User: What chemical problem does this site on the KEOPS complex Pcc1-like subunit from Candidatus Altarchaeota pose for an antibody Fv?

Target: MNTLEVRLSVPADKAEACLSSIQPEIDSELHDRSSVKLEYDKELILTVTAKDLHAMRAAANTYIRWLDMSLRLTG

Starting Fv: VH: QVKLVESGGGVVQPGRSLRLSCEASGFSILDSGIHWVRQAPGKGLEWVAVIRFFDDKKYYADSVKGRFTISRDNSKNTVFMQMDSLRAEDTAVYYCHRIAYPNNLRVDYWGQGTLVTVSS VL: DIQMTQSPSTLSASVGDRVTITCRASQSIRDLLAWYQQKAGKAPKLLIYKASNLASGVPSRFSGSGSETDFTLTISSLQPDDVATYYCQQDGRRPWTFGQGTKVEIK

Modelled complex:
């Protein structure tokens, strides 16, 4: 089992916007080969857990892209 | 504080069009997706559509796909639903609905609803 | 599409009774199930999300359980304020879908 953490230092209001926009997507999309968590605790923390590195890379690429898009739009 | 206000409902004949608006205040529509949910008189809830704010990906219920179009205007902080080729079965109260995660906990916001009546 | 089937359609119980409403999904939705309460003339109110998480401001007599395809909403001691229609909704795969609703009444 492989784990990747991505930590972003962003203002609390931007972190809340990201959680509000992306958490429903995390909850709504069933992930067969990975699990994804997004939370705020002094920083915005994306956690990807996957059985293999291919699944991890796919999930990480998707959610980092979505985080980038969300942060640009709320900026 | 956070408020959603639907408008644009009315009485129309089958085959006609209406455009619904959901105006947001107390938050930016750039902060979360807005859903449309409808409820026919005396019936249950039906999810209709969503627009994902960060990439404008749109999803629709099969019952409205091809006839309804969700869109947004960020300068007006408003989400729209264009409803074409209306049928009697589309008669319902239409709600807009927002899901947010303040402090990592889910909170839902709903508008008051706007009534669409499709009848001859 | 994932079909959600609630039972019963209508439930009558006395104040203080334990009330159980079930919801069955046509395929696995893991824990991606919400419960809503709707009183006449009002918009729905979130009670439970992700099968068992109690929403803010919801009385502790409400609880949710289940996973995969079978889910339960429980009211441990029915109160007059709980007279409403209850809906389950899967939010794990678009299009999201609601159960047909359960109307709860006091005897």
């Amino acid at each position: 089992m492989n784990t990747l953490e991505v930590r972003l230092s962003v203002p609390a209001d931007k972190a809340e916007a990201c959680l509000s926009s992306i958490q429903p997507e995390i909850d709504s999309e069933l992930h067969d080969r990975s699990s994804v968590k997004l939370e705020y605790d002094k920083e915005l923390i994306l956690t990807v857990t996957a059985k293999d590195l291919h699944a991890m890379r796919a999930a990480a690429n998707t959610y980092i892209r979505w985080l980038d898009m969300s942060l640009r739009l709320t900026g | 504080q956070v408020k959603l206000v639907e408008s644009g409902g009315g009485v129309v004949q089958p085959g006609r069009s209406l455009r619904l608006s959901c105006e947001a205040s107390g938050f930016s529509i750039l902060d979360s997706g807005i859903h449309w949910v409808r409820q026919a008189p005396g019936k249950g809830l039906e999810w209709v559509a969503v627009i994902r704010f960060f990439d404008d990906k749109k999803y629709y219920a099969d019952s409205v796909k091809g006839r309804f179009t969700i869109s947004r205007d960020n300068s007006k902080n408003t989400v729209f639903m264009q409803m074409d080729s209306l049928r009697a079965e589309d008669t319902a109260v239409y709600y807009c609905h927002r899901i947010a995660y303040p402090n990592n906990l889910r909170v839902d916001y709903w508008g008051q609803g706007t009534l669409v009546t499709v009848s001859s | 599409d994932i079909q959600m089937t609630q039972s019963p359609s209508t439930l009558s119980a006395s104040v203080g009774d334990r009330v159980t409403i079930t919801c069955r999904a046509s395929q696995s939705i893991r824990d991606l199930l919400a419960w809503y309460q709707q009183k006449a003339g009002k918009a729905p109110k979130l009670l439970i999300y992700k099968a068992s998480n109690l929403a803010s401001g919801v009385p502790s007599r409400f609880s949710g359980s289940g996973s995969e395809t079978d889910f339960t909403l429980t009211i441990s001691s029915l109160q007059p304020d709980d007279v409403a229609t209850y809906y389950c909704q899967q939010d794990g795969r678009r299009p999201w879908t609601f159960g047909q609703g359960t109307k709860v009444e006091i005897k």

Model: The site is mostly helical and mixes acidic and polar side chains with hydrophobic ones, so a binder must cover greasy patches without stranding charges. All structures and outcomes here are computed predictions, untested by experiment. Numbering runs sequentially along each chain, and the baseline is the best design so far.

User: Pick the word for the VH N104K variant's predicted binding: stronger or weaker?

Model: Weaker. This CDR-H3 asparagine hydrogen-bonds to the backbone of target Y40. The variant has no reliable pose, but a long, charged lysine may be a poor substitute for a compact amide.

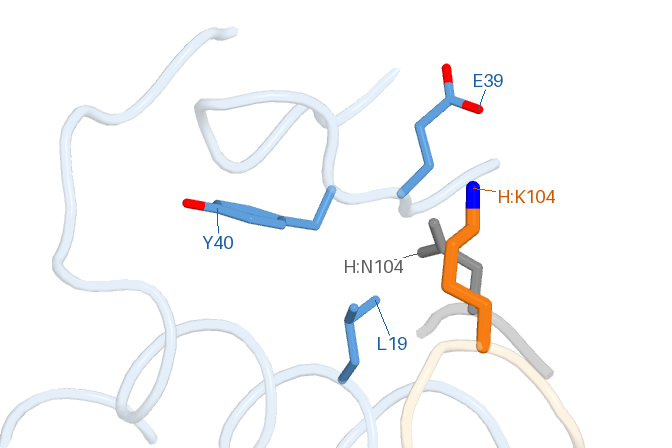
VH N104K near target L19, E39 and Y40, with the old side chain gray, the new one orange and target residues blue. The close-ups each come from a single predicted structure, whose polar contacts are dashed; the text follows the consensus of the predictions, so the two can differ.

User: Weaker or stronger: the binder with VH Y101K?

Model: Weaker, as modelled. This CDR-H3 tyrosine lies against target L19 and Q23, with hydrogen bonds to D27 and, through backbone, S20. The lysine variant cannot be placed confidently, perhaps because it lacks the ring's broad surface.

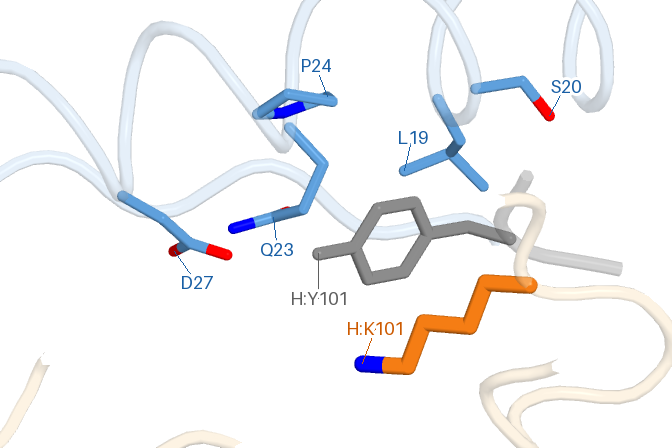
VH Y101K, laid onto the earlier pose, near target L19, S20, Q23 and D27.

User: Should I prioritize VH D31I?

Model: Yes, predicted binding rises. The CDR-H1 aspartate meets only target A17, whereas isoleucine also reaches L73 and T74, and VH F54 gains contact with target I22. A hydrophobe probably suits this largely nonpolar patch better than a charge. This becomes the baseline.

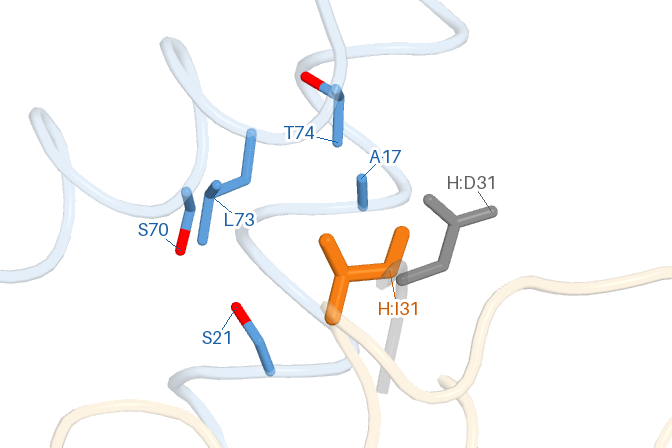
VH D31I beside target A17, L73 and T74.

User: So if I introduce VL D91E, does binding go down?

Model: No, it is predicted to hold steady. Either acid at this CDR-L3 position only grazes target D27 and S28, so the extra length seems to add nothing.

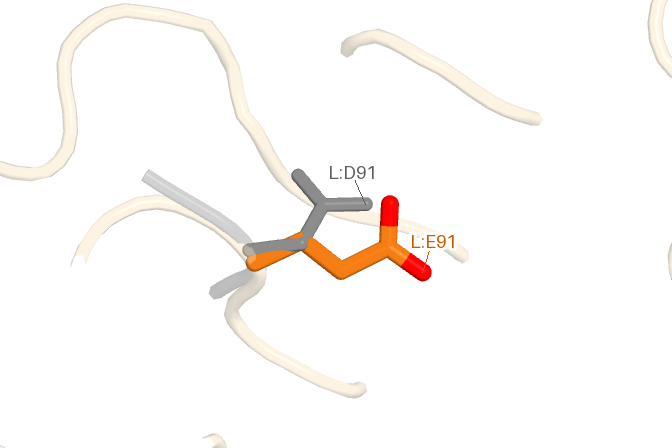
VL D91E, with no target residue close enough to draw.

User: Is VL S28M a neutral mutation?

Model: Yes, in the predictions. Serine and methionine alike merely brush target L30 from CDR-L1, which suggests a peripheral position.

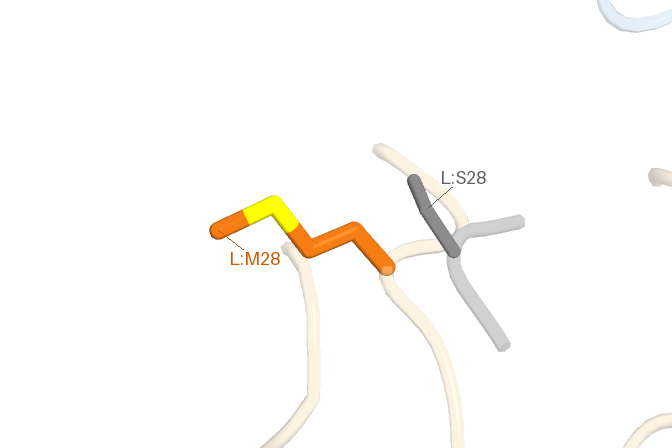
VL S28M, with no target residue near enough to show.

User: Is the effect of VH L30Y on affinity positive, negative or null?

Model: Null, as computed. The CDR-H1 leucine skims target L73 and tyrosine rests on it more fully, without evident benefit.

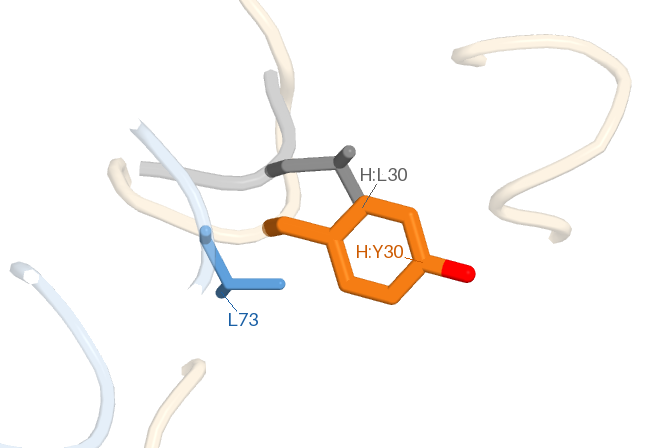
VH L30Y next to target L73.

User: Which word fits VH F53V binding, stronger or weaker?

Model: Neither; the prediction is about equal. The CDR-H2 phenylalanine leans on target L73, while valine just grazes S21. That ring contact appears dispensable in this baseline.

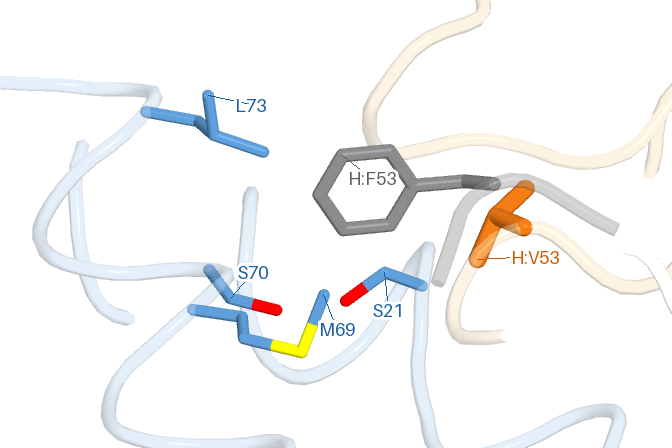
VH F53V among target S21, M69, S70 and L73.

User: Weaker or stronger with VH I31V+R52G?

Model: Predicted weaker, with no dependable pose. VH I31 covers target A17, L73 and T74, while R52 in CDR-H2 lies against target W66 and salt-bridges E25. Valine trims the hydrophobe and glycine removes the charge; either could be responsible.

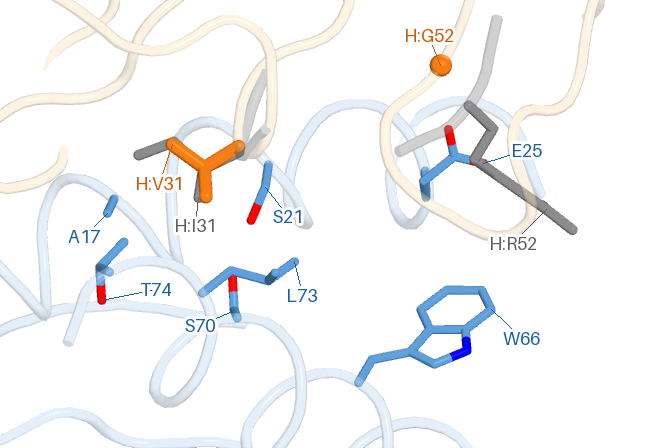
VH I31V+R52G with target A17, E25, W66, L73 and T74.

User: Does VL R30K deserve priority?

Model: Not particularly; expected binding is unchanged. Both long, basic side chains rest against target L30 from CDR-L1, apparently interchangeably.

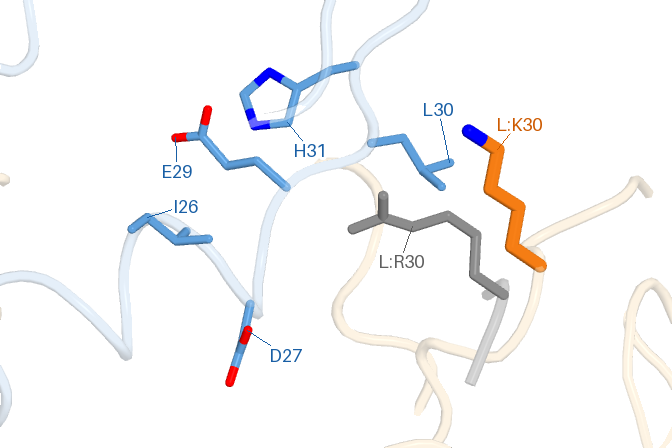
VL R30K near target D27, E29 and L30.

User: If I introduce VL R93F, does binding drop?

Model: No, modelled binding holds. The CDR-L3 arginine touches target L30, whereas phenylalanine finds no lasting contact. VL R30 gains a hydrogen bond to the target D27 backbone, possibly compensating.

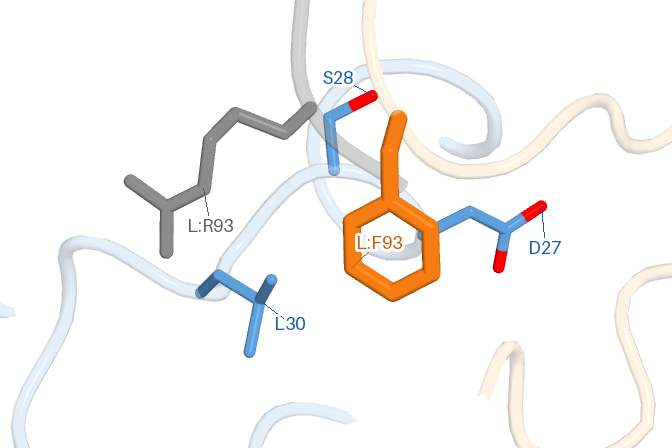
VL R93F near target D27, S28 and L30.

User: Is VH R98A+P102Q neutral for binding?

Model: No, it is predicted to be beneficial, and becomes the baseline. In CDR-H3, arginine's faint contact with target S20 disappears, and glutamine skims target E16 just as proline does. The gains lie elsewhere: VH L30 meets target A17 and forms a backbone hydrogen bond to S20, and VH S32 hydrogen-bonds to target E25. The loops may settle differently, but neither mutation can be credited alone.

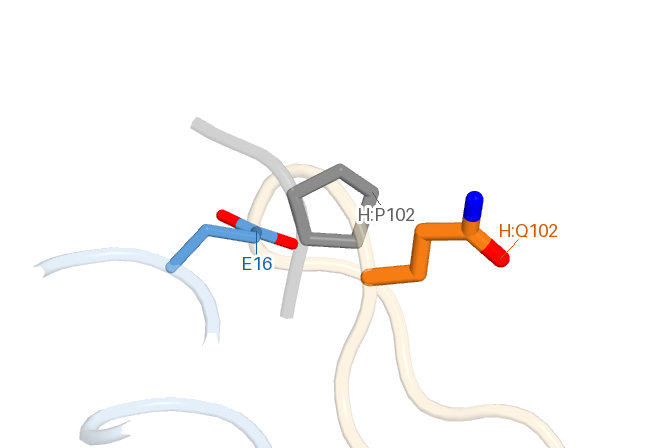
VH P102Q beside target E16.

User: Is the effect of VH L30V+G33I positive, negative or null?

Model: Negative for predicted affinity. VH L30 contacts target A17, S20, S70 and L73; valine keeps only L73. Isoleucine reaches target P24, where the CDR-H1 glycine has no steady contact, and VH F53 gains target M69. However, VH S32 loses target E25, and VH Y101 loses a backbone-to-backbone bond with target S20. Crowding or reduced reach could explain this, and the pair leaves it unresolved.

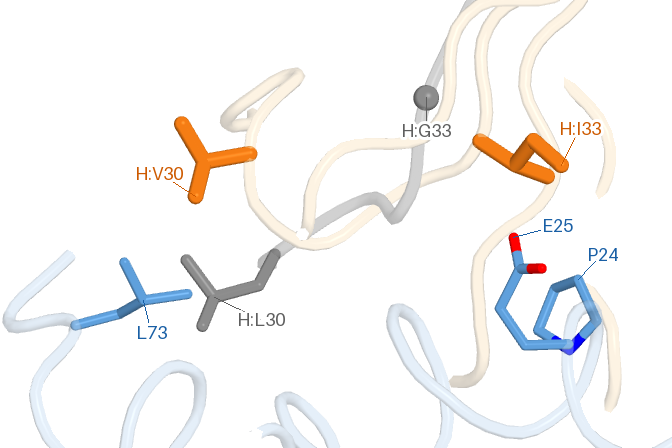
VH L30V+G33I near target P24, E25 and L73, with the old binder laid onto the new pose.

User: Pick the word for VL R93P binding: stronger or weaker?

Model: Stronger, by prediction, so it joins the baseline. Proline touches target L30 as arginine does. VH F53 gains target M69 and L73, and VH Y101 gains target L19, while VH L30 and S32 give up their recent gains. Since phenylalanine here is neutral, proline's stiffening of CDR-L3 is a likelier cause than removal of the charge.

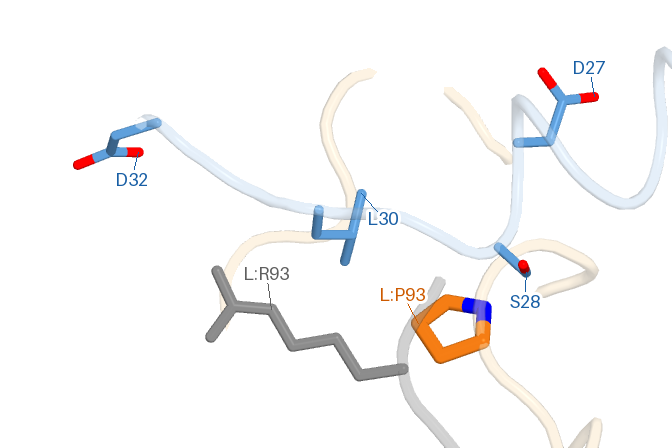
VL R93P near target D27, S28 and L30.

User: Weaker or stronger: the binder with VH N103R+VL R94F?

Model: Much weaker, as computed. VH position 103, in CDR-H3, keeps its backbone hydrogen bond to target E16. In CDR-L3, R94 salt-bridges target E25 and hydrogen-bonds to S28, whereas phenylalanine only rests on S28. VH R52 also loses target W66, though VH I31 and N104 gain contact with target T74 and Y40, respectively. The lost polar bonds are suspect, but this trial cannot separate the mutations.

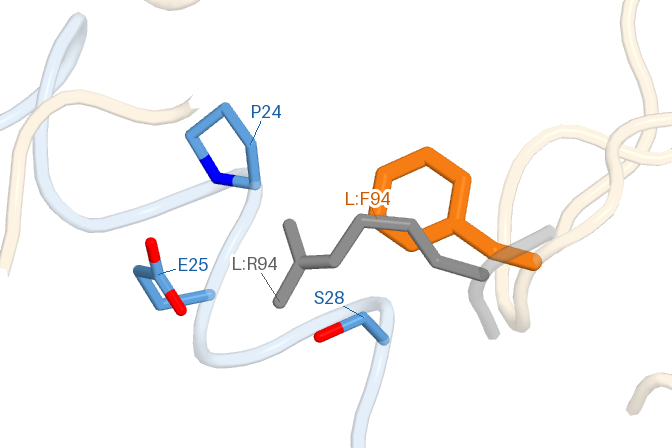
VL R94F near target P24, E25 and S28.

User: Should I prioritize VL R94F on its own?

Model: No, predicted binding falls sharply, so this mutation suffices for a large loss. The salt bridge to target E25 and hydrogen bond to S28 again give way to simple contact with S28. A nonpolar ring presumably leaves both groups short of a partner.

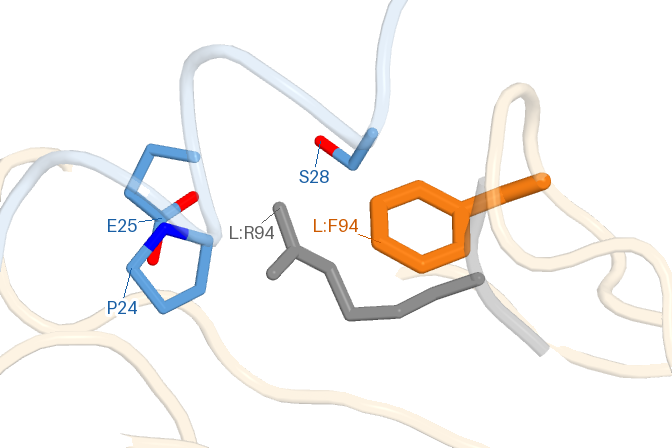
VL R94F alone, with target P24, E25 and S28.

User: So if I introduce VH Y101M, does binding go down?

Model: Yes, it drops in the prediction. Methionine retains target Q23 and S20, including backbone hydrogen bonding to the latter, but loses L19. The pose shifts: VH I29 reaches target L73 and T74 and VH L30 bonds to target S20, while VH F53 leaves target M69 and L73 and VH F54 leaves target E25. As with lysine, a flexible chain seems unable to replace the ring.

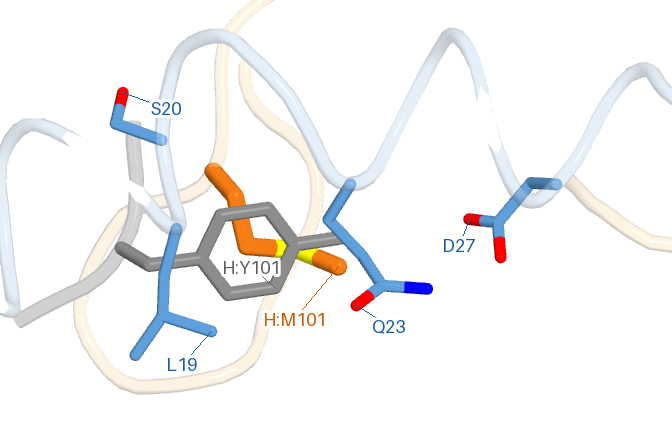
VH Y101M among target L19, S20, Q23 and D27.

User: Which design is best overall?

Model: The one carrying VH D31I+R98A+P102Q and VL R93P. Its predicted binding is far better than the starting design's, and its interface is modelled with confidence.

Final Fv: VH: QVKLVESGGGVVQPGRSLRLSCEASGFSILISGIHWVRQAPGKGLEWVAVIRFFDDKKYYADSVKGRFTISRDNSKNTVFMQMDSLRAEDTAVYYCHAIAYQNNLRVDYWGQGTLVTVSS VL: DIQMTQSPSTLSASVGDRVTITCRASQSIRDLLAWYQQKAGKAPKLLIYKASNLASGVPSRFSGSGSETDFTLTISSLQPDDVATYYCQQDGPRPWTFGQGTKVEIK

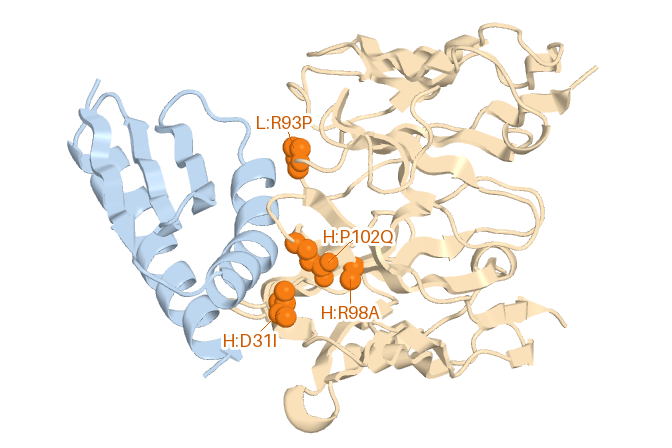
The final complex, with the target pale blue, the binder pale orange and side chains that differ from the start as orange spheres.

User: What does this target want from a binder?

Model: The predictions favor positive charges facing its acids: VL R94 and VH R52 at target E25, and VL K50 at target D27. The evidence is clearest for VL R94, while VL K50 is never varied.

They also favor tyrosine at VH 101 over target L19, S20 and Q23, and asparagine at VH 104 against the target Y40 backbone. VH F54, also unvaried, spreads its ring across target I22, W66 and M69. Isoleucine is preferred to aspartate at VH 31, although its final contact is a backbone bond to target S21. Proline suits VL 93, and VH A98 and Q102 are supported as a pair.

VL 28, 30 and 91 tolerate the substitutions tried, as does VH 53. The predictions argue against phenylalanine at VL 94, flexible chains at VH 101, lysine at VH 104, and the pairs VH I31V+R52G and VH L30V+G33I.